Antibody Fv variants against B9LUV3

The target is the protein with UniProt accession B9LUV3: MVSLGLVVARFNDSVTEPMAEAAREAATDRDAVIVDEVSVPGAYDSPLAADRLARRDDVDAVAVVGAIVTGDTDHDHVIASATADKLTQVSLDRDTPVTFGVSGPGMSGAEARERIDKGADAAEAAIDLADELD

The starting Fv is: VH: QVQLVQSGAEVKKPGASVKVSCKGSGYTFTRYYMHWVRQAPGQRLEWIGQIKPGESNTVYNQKFKGRVTLTVDISASTAYMELSSLRSEDTAVYYCARGKMTYITGDYMDVWGQGTLVTVSS VL: DVVMTQSPLSLPVTPGEPASISCRSSQSLLWSRGKTYLNWYLQKPGQSPQLLIYGISNTFSGVPDRFSGSGSGTDFTLKISRVEAEDVGVYYCMQHTHYPSTFGQGTKVEIK

Modelled complex:
Amino acid sequence: MVSLGLVVARFNDSVTEPMAEAAREAATDRDAVIVDEVSVPGAYDSPLAADRLARRDDVDAVAVVGAIVTGDTDHDHVIASATADKLTQVSLDRDTPVTFGVSGPGMSGAEARERIDKGADAAEAAIDLADELD
Amino acid sequence: QVQLVQSGAEVKKPGASVKVSCKGSGYTFTRYYMHWVRQAPGQRLEWIGQIKPGESNTVYNQKFKGRVTLTVDISASTAYMELSSLRSEDTAVYYCARGKMTYITGDYMDVWGQGTLVTVSS
Amino acid sequence: DVVMTQSPLSLPVTPGEPASISCRSSQSLLWSRGKTYLNWYLQKPGQSPQLLIYGISNTFSGVPDRFSGSGSGTDFTLKISRVEAEDVGVYYCMQHTHYPSTFGQGTKVEIK
């Protein structure tokens, strides 16, 4: 049974809250448990929260859900890349899977359901990695 | 009291354009999708498209792509639907409707405007 | 486009009797991880549509419990356990699983 930490960004919560809902259901469907959930202002703030969750002995993996969307600007892509890079570094530093479910950038015109599914994808990937790399 | 109030009826000639407004009140405008739906006389409801205020995520029914533009004015809490190159077949009541996407149940249109009759005749 | 087909198109009812409306989609409304987005709306005479049921079977706030929805895949049903005079109007199913979102033809419910 995988013990999962969940980080949820509040920015654009009309998207990120459904993503978090999807992540929680995916964890339940996989017989995983979310041992703690941390809310952060934006996806850019998630690496610190993920690091704190990944330090815990009772956390096997961390899933992060967030949105980096007001458009497909170069600024949005820079923020997404920087966030992903730092989350990867947390994963390596803590020897703990950290996955990033993000709505945007580059999802302009995508159906809302595809964007929301990224939350479930992140949780499933985190669980799969915890199981495989144990 | 969540309300959507639409602009008044319009009479247009073929080839013209129409812009219908929909002002939302009683809720946080940017947290909800705005849908546009029309109903020609005696016909079924027809979905035109949706827009999320504050995002570049707008989805159109392909039937109307190239002729319809959905926009918002966030400071005025108002959505707009502009339909160009009007034809007599575009005569309909045009509705705006608020939608909230959830994972479990999807997007549903819980509050509707009163409708705007657009008549296209020569 | 997903075609939504309602049956019957006209449904005269006697008050106090049950009513049932069928909605069939031209393709499965099943989305990822078993999600299905199918709603029911009522348009009373001279009014805007109003939401009755969302996500197949969830009754919207303020809608009487005599209304219920069911179904899966391509076949969906709206039931009214005991029709009242205020239930007259045109009932539409609508799918949001696939874009463009599409409505059924409508079922006109009226008192006979």

Numbering is sequential along each chain. Binder residues are marked heavy or light, and unmarked residues belong to the target. Every structure and every statement about binding here comes from computation, not experiment.

The site is largely helical and rich in acidic residues, with one stretch from N12 to E25 and another from G109 to E124. At the start, heavy CDR-H1 and CDR-H2 meet N12, D13 and S14, while CDR-H3 spans the two stretches around E21 and I116. The light chain surrounds R113 and forms salt bridges with E25, D117, D121 and E124. Each trial is made from, and compared with, the best design so far, called the reference.

Trial 1 is heavy M101W, replacing a CDR-H3 methionine that rests against A112 and I116. Predicted binding with this substitution worsens, and the reference stands. The tryptophan touches P18, R113 and I116, while heavy K52 trades its hydrogen bonds to N12 and S14 for a salt bridge with D13, and heavy E55 loses its bond to N12. The indole may be too bulky to fit without disturbing other contacts.

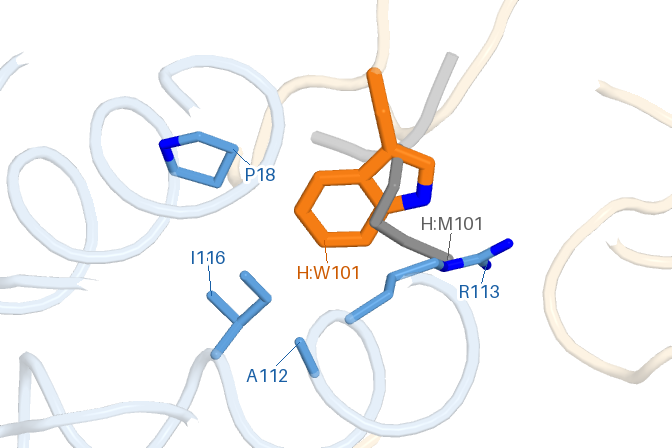
Heavy M101W beside P18, A112, R113 and I116, with the old side chain gray, the new one orange and target residues blue. In every panel, a dashed line is a polar contact in that particular model; some don't hold up in repeat predictions, and the text doesn't count them.

Trial 2, heavy M101Y, replaces the same methionine on A112 and I116. Modelled in complex with the target, this variant seems about as good a binder, and the reference is unchanged. The tyrosine lies against P18 and I116 in a shifted pose, and heavy K52 takes over the D13 salt bridge from heavy R31. Gains and losses plausibly cancel.

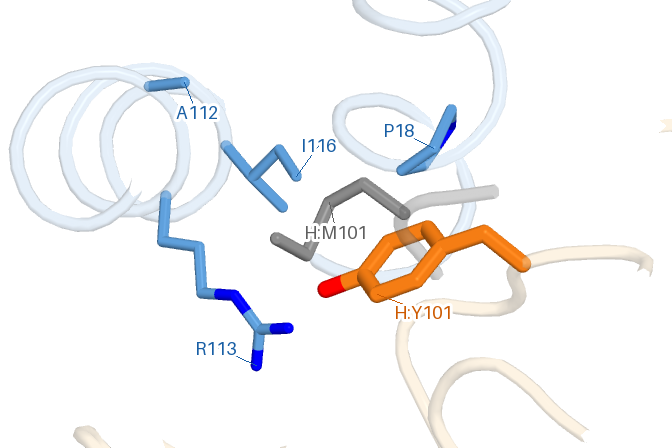
Heavy M101Y with target residues P18, A112, R113 and I116.

Trial 3, heavy M101F, again changes the contact with A112 and I116. Given this substitution, the binder is predicted to hold the target slightly better, and the variant becomes the reference. The pose shifts, the ring meets P18, R113 and I116, and heavy K52 pairs with D13. Tryptophan reaches the same residues, so contacts alone do not explain the ranking. A smaller ring with no polar group may suit the nonpolar surfaces of proline and isoleucine better.

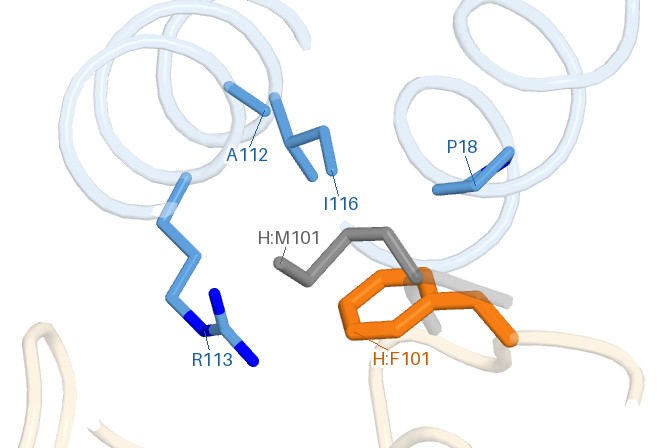
Heavy M101F with target residues P18, A112, R113 and I116.

Trial 4 is heavy Y33W in CDR-H1, where the tyrosine only grazes S14. Predicted affinity improves over the reference, and the substitution is carried forward. Tryptophan settles against S14, although heavy R31 loses its salt bridge with D13. The larger ring probably fills a gap that tyrosine leaves open.

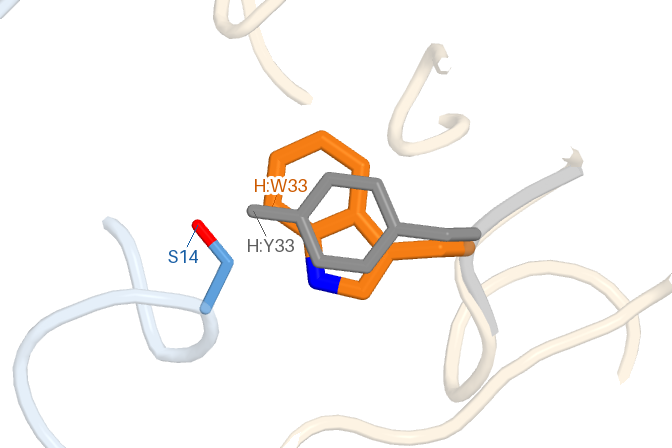
Heavy Y33W next to target residue S14.

Trial 5, light Y99Q, removes a CDR-L3 ring that lies against G109 and R113. Computed binding with the glutamine worsens, so tyrosine stays. Glutamine makes only faint contact with A110 and R113, and light Y37 also leaves R113. A new salt bridge from heavy D107 to R113 apparently cannot make up for the lost aromatic packing.

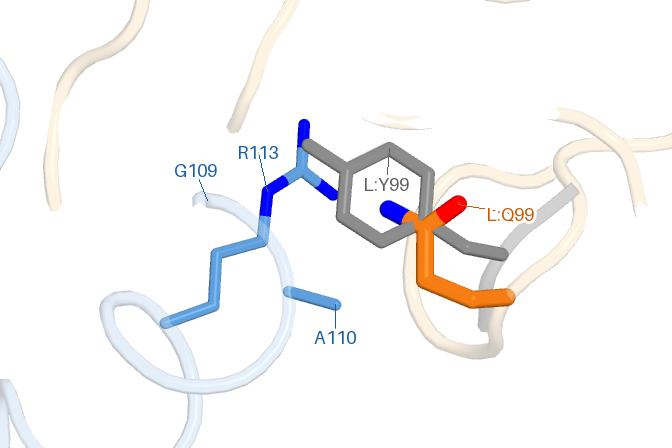
Light Y99Q with target residues G109, A110 and R113.

Trial 6 is heavy K52Y in CDR-H2, where the lysine forms a salt bridge with D13 and touches S14. The modelled variant is seemingly a stronger binder and becomes the reference. Tyrosine hydrogen-bonds to D13 and lies against both D13 and S14. Heavy R31 regains its bridge to D13, and light W31 reaches E114. The ring likely adds packing while the arginine supplies the charge partner that lysine no longer provides.

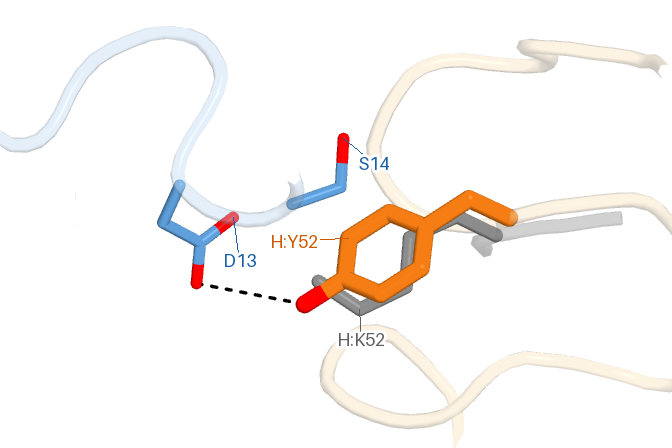
Heavy K52Y with target residues D13 and S14.

Trial 7, heavy W33F, shrinks the ring that rests on S14. With phenylalanine here, the binder is expected to bind far worse, and tryptophan is retained. The complex cannot be modelled reliably, so there are no new contacts to interpret. Both single-ring residues rank below tryptophan, which suggests that ring size matters, though it does not explain so large a drop.

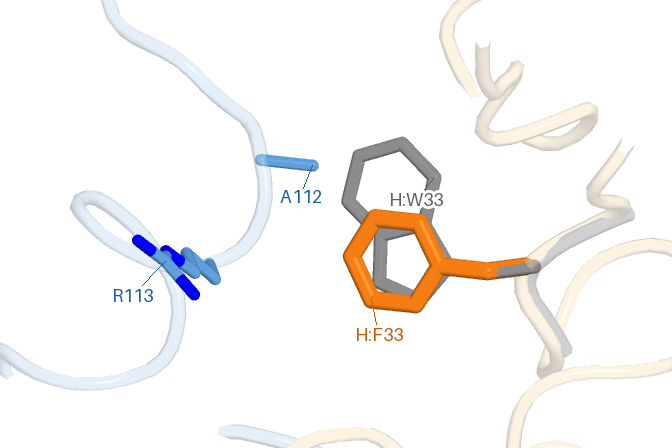
Heavy W33F with target residues A112 and R113, the old binder superimposed on the new pose.

Trial 8 combines heavy T102N in CDR-H3 with light S101H in CDR-L3. The threonine just brushes E21, and the serine has no consistent target contact. Predicted affinity diminishes against the reference, and neither substitution is kept. Asparagine remains marginal at E21, while histidine hydrogen-bonds to R113. Elsewhere, heavy W33 loses its packing against S14, heavy Y52 its packing against D13, and heavy Y103 a hydrogen bond to D117. These losses may outweigh the gains, but cannot be assigned to either substitution alone.

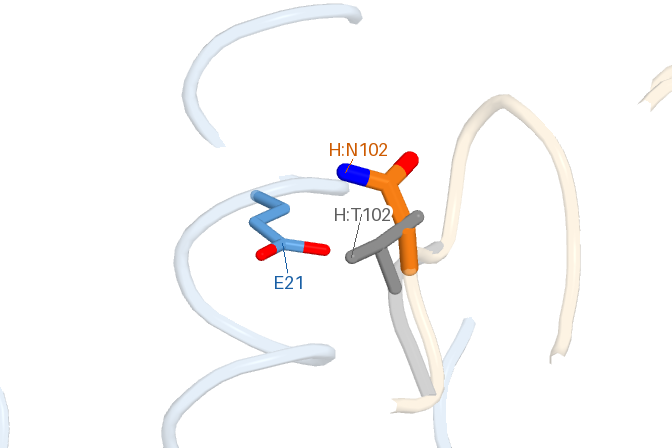
Heavy T102N next to target residue E21.

Trial 9 pairs heavy Y52N with light S101W, replacing the tyrosine on D13 and S14 and the same unengaged serine. Predicted binding with the pair worsens slightly, and the reference stands. Asparagine hydrogen-bonds to N12 and S14, and the new tryptophan hardly reaches R113. Heavy W33 comes off S14, while heavy E55 escapes the like charge of D13 and pairs with R115. New polar contacts may offset much of the lost packing, though the two substitutions cannot be separated.

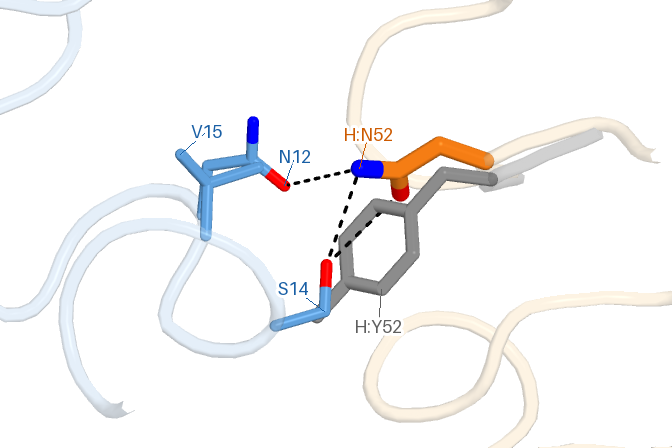
Heavy Y52N with target residues N12, S14 and V15, the old binder superimposed on the new pose.

Trial 10 makes light K35N and light Y99H together. The CDR-L1 lysine forms a salt bridge with E25, and the tyrosine both lies against R113 and hydrogen-bonds to it. In the model this variant appears a far weaker binder, and it is set aside. No dependable pose emerges. Changing anchors on both stretches of the site may be too much at once, but the share of each is unknown.

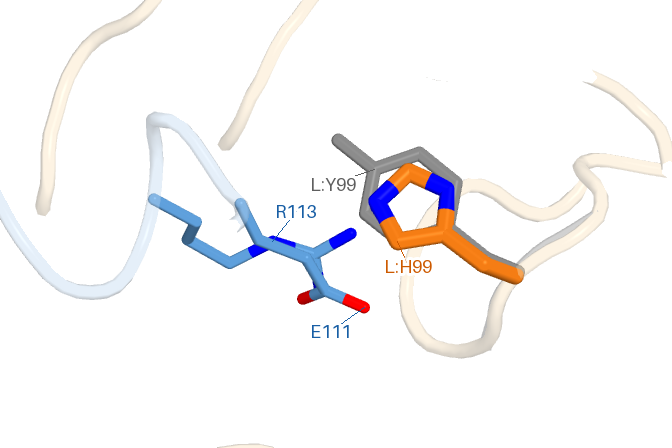
Light Y99H with target residues E111 and R113, the old binder superimposed on the new pose.

Trial 11 joins heavy I104R to light S101Y. The CDR-H3 isoleucine rests against E25, and the serine still lacks a steady partner. Given both substitutions, the binder is predicted to bind better, and both enter the reference. The tyrosine hydrogen-bonds to R113 as light H96 loses a bond to it, while heavy V59 gains contact with G109 and light Y99 with A110. The new arginine only skims E25, without a salt bridge. The gain could come from a closer fit around R113, from added positive charge near an acidic surface, or from both.

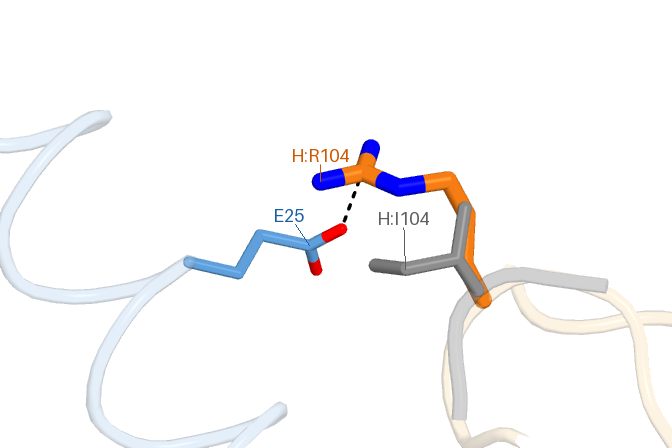
Heavy I104R next to target residue E25.

Trial 12 makes light Y99Q in this new background, where the tyrosine touches A110 and R113 and hydrogen-bonds to the latter. Computed affinity falls below that of the reference, which is retained. Glutamine scarcely meets A110, heavy V59 leaves G109 and A110, and heavy Y52 loses its hydrogen bond to D13. Light W31 and light Y37 gain contact with R113, but seemingly cannot stand in for the missing ring.

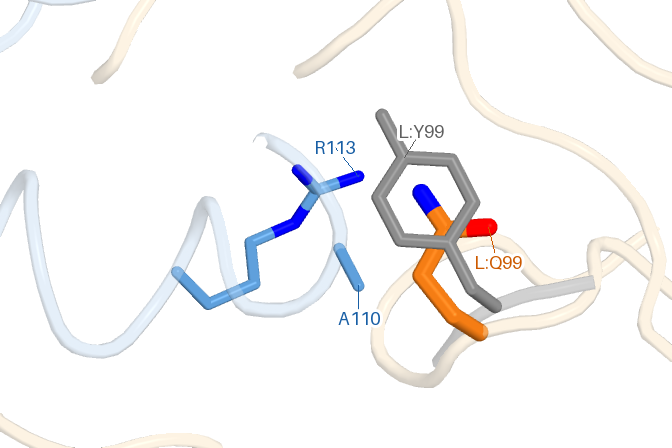
Light Y99Q with target residues A110 and R113.

Trial 13 is heavy Y103H in CDR-H3. The tyrosine contacts P18, E21, A22, I116 and D117, with a backbone hydrogen bond to E21. Predicted binding with histidine worsens, so tyrosine remains. Histidine keeps the backbone bond and adds a hydrogen bond to E25, but no longer covers P18 or D117. The smaller, more polar ring probably spans the two stretches less well.

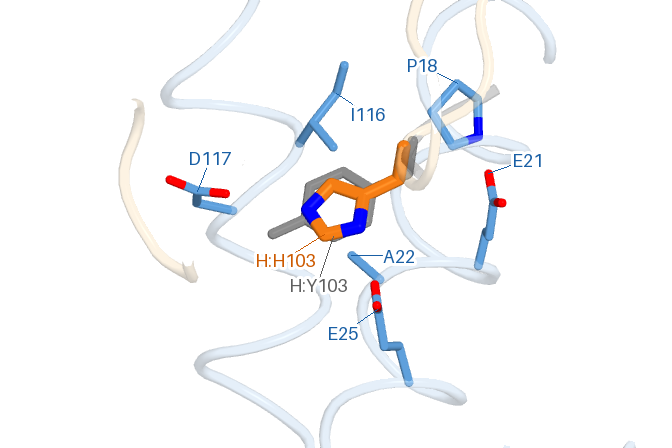
Heavy Y103H with target residues P18, E21, A22, E25, I116 and D117.

Trial 14, heavy R31Y, replaces a CDR-H1 arginine that forms salt bridges with D13 and E17. The modelled variant is seemingly a weaker binder, and arginine stays. Tyrosine makes only glancing contact with D13, and heavy E55 gains a hydrogen bond to the N12 backbone. The likely cost is the loss of charge pairing, which a neutral ring cannot supply.

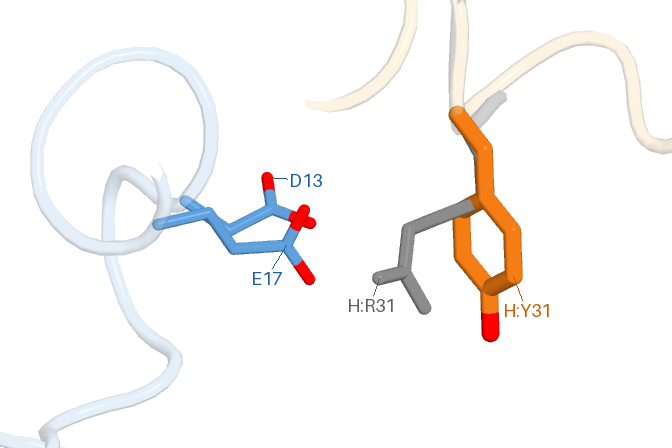
Heavy R31Y with target residues D13 and E17.

The best design overall is that of trial 11, carrying heavy Y33W, K52Y, M101F and I104R together with light S101Y. It is predicted to bind far better than the start, and its interface is modelled with confidence.

Its sequence is: VH: QVQLVQSGAEVKKPGASVKVSCKGSGYTFTRYWMHWVRQAPGQRLEWIGQIYPGESNTVYNQKFKGRVTLTVDISASTAYMELSSLRSEDTAVYYCARGKFTYRTGDYMDVWGQGTLVTVSS VL: DVVMTQSPLSLPVTPGEPASISCRSSQSLLWSRGKTYLNWYLQKPGQSPQLLIYGISNTFSGVPDRFSGSGSGTDFTLKISRVEAEDVGVYYCMQHTHYPYTFGQGTKVEIK

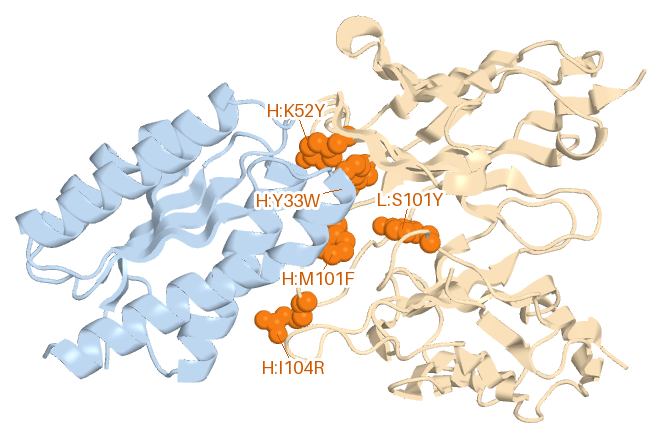
The whole final complex, with the target pale blue, the binder pale orange and side chains that differ from the start as orange spheres.

The predictions favor a binder that lays aromatic rings across this site and meets its acidic residues with positive charges. Over P18 and I116, they prefer phenylalanine at heavy 101, by a slight margin, and tyrosine at heavy 103. At D13 and S14 they prefer tryptophan at heavy 33 and tyrosine at heavy 52. At R113, tyrosine at light 99 outranks glutamine in two backgrounds, whereas tyrosine at light 101 and arginine at heavy 104 are supported only as a pair. The salt bridges run from heavy R31 to D13 and E17, from light K35 to E25, and from light R33 to D121 and E124, although only heavy R31 is tested alone.

The predictions disfavor tryptophan at heavy 101, smaller side chains at heavy 33, heavy 103 or light 99, a neutral ring at heavy 31, and changing light K35 and light Y99 together. An added hydrogen bond or salt bridge is generally not enough in these models when aromatic packing is lost along with it.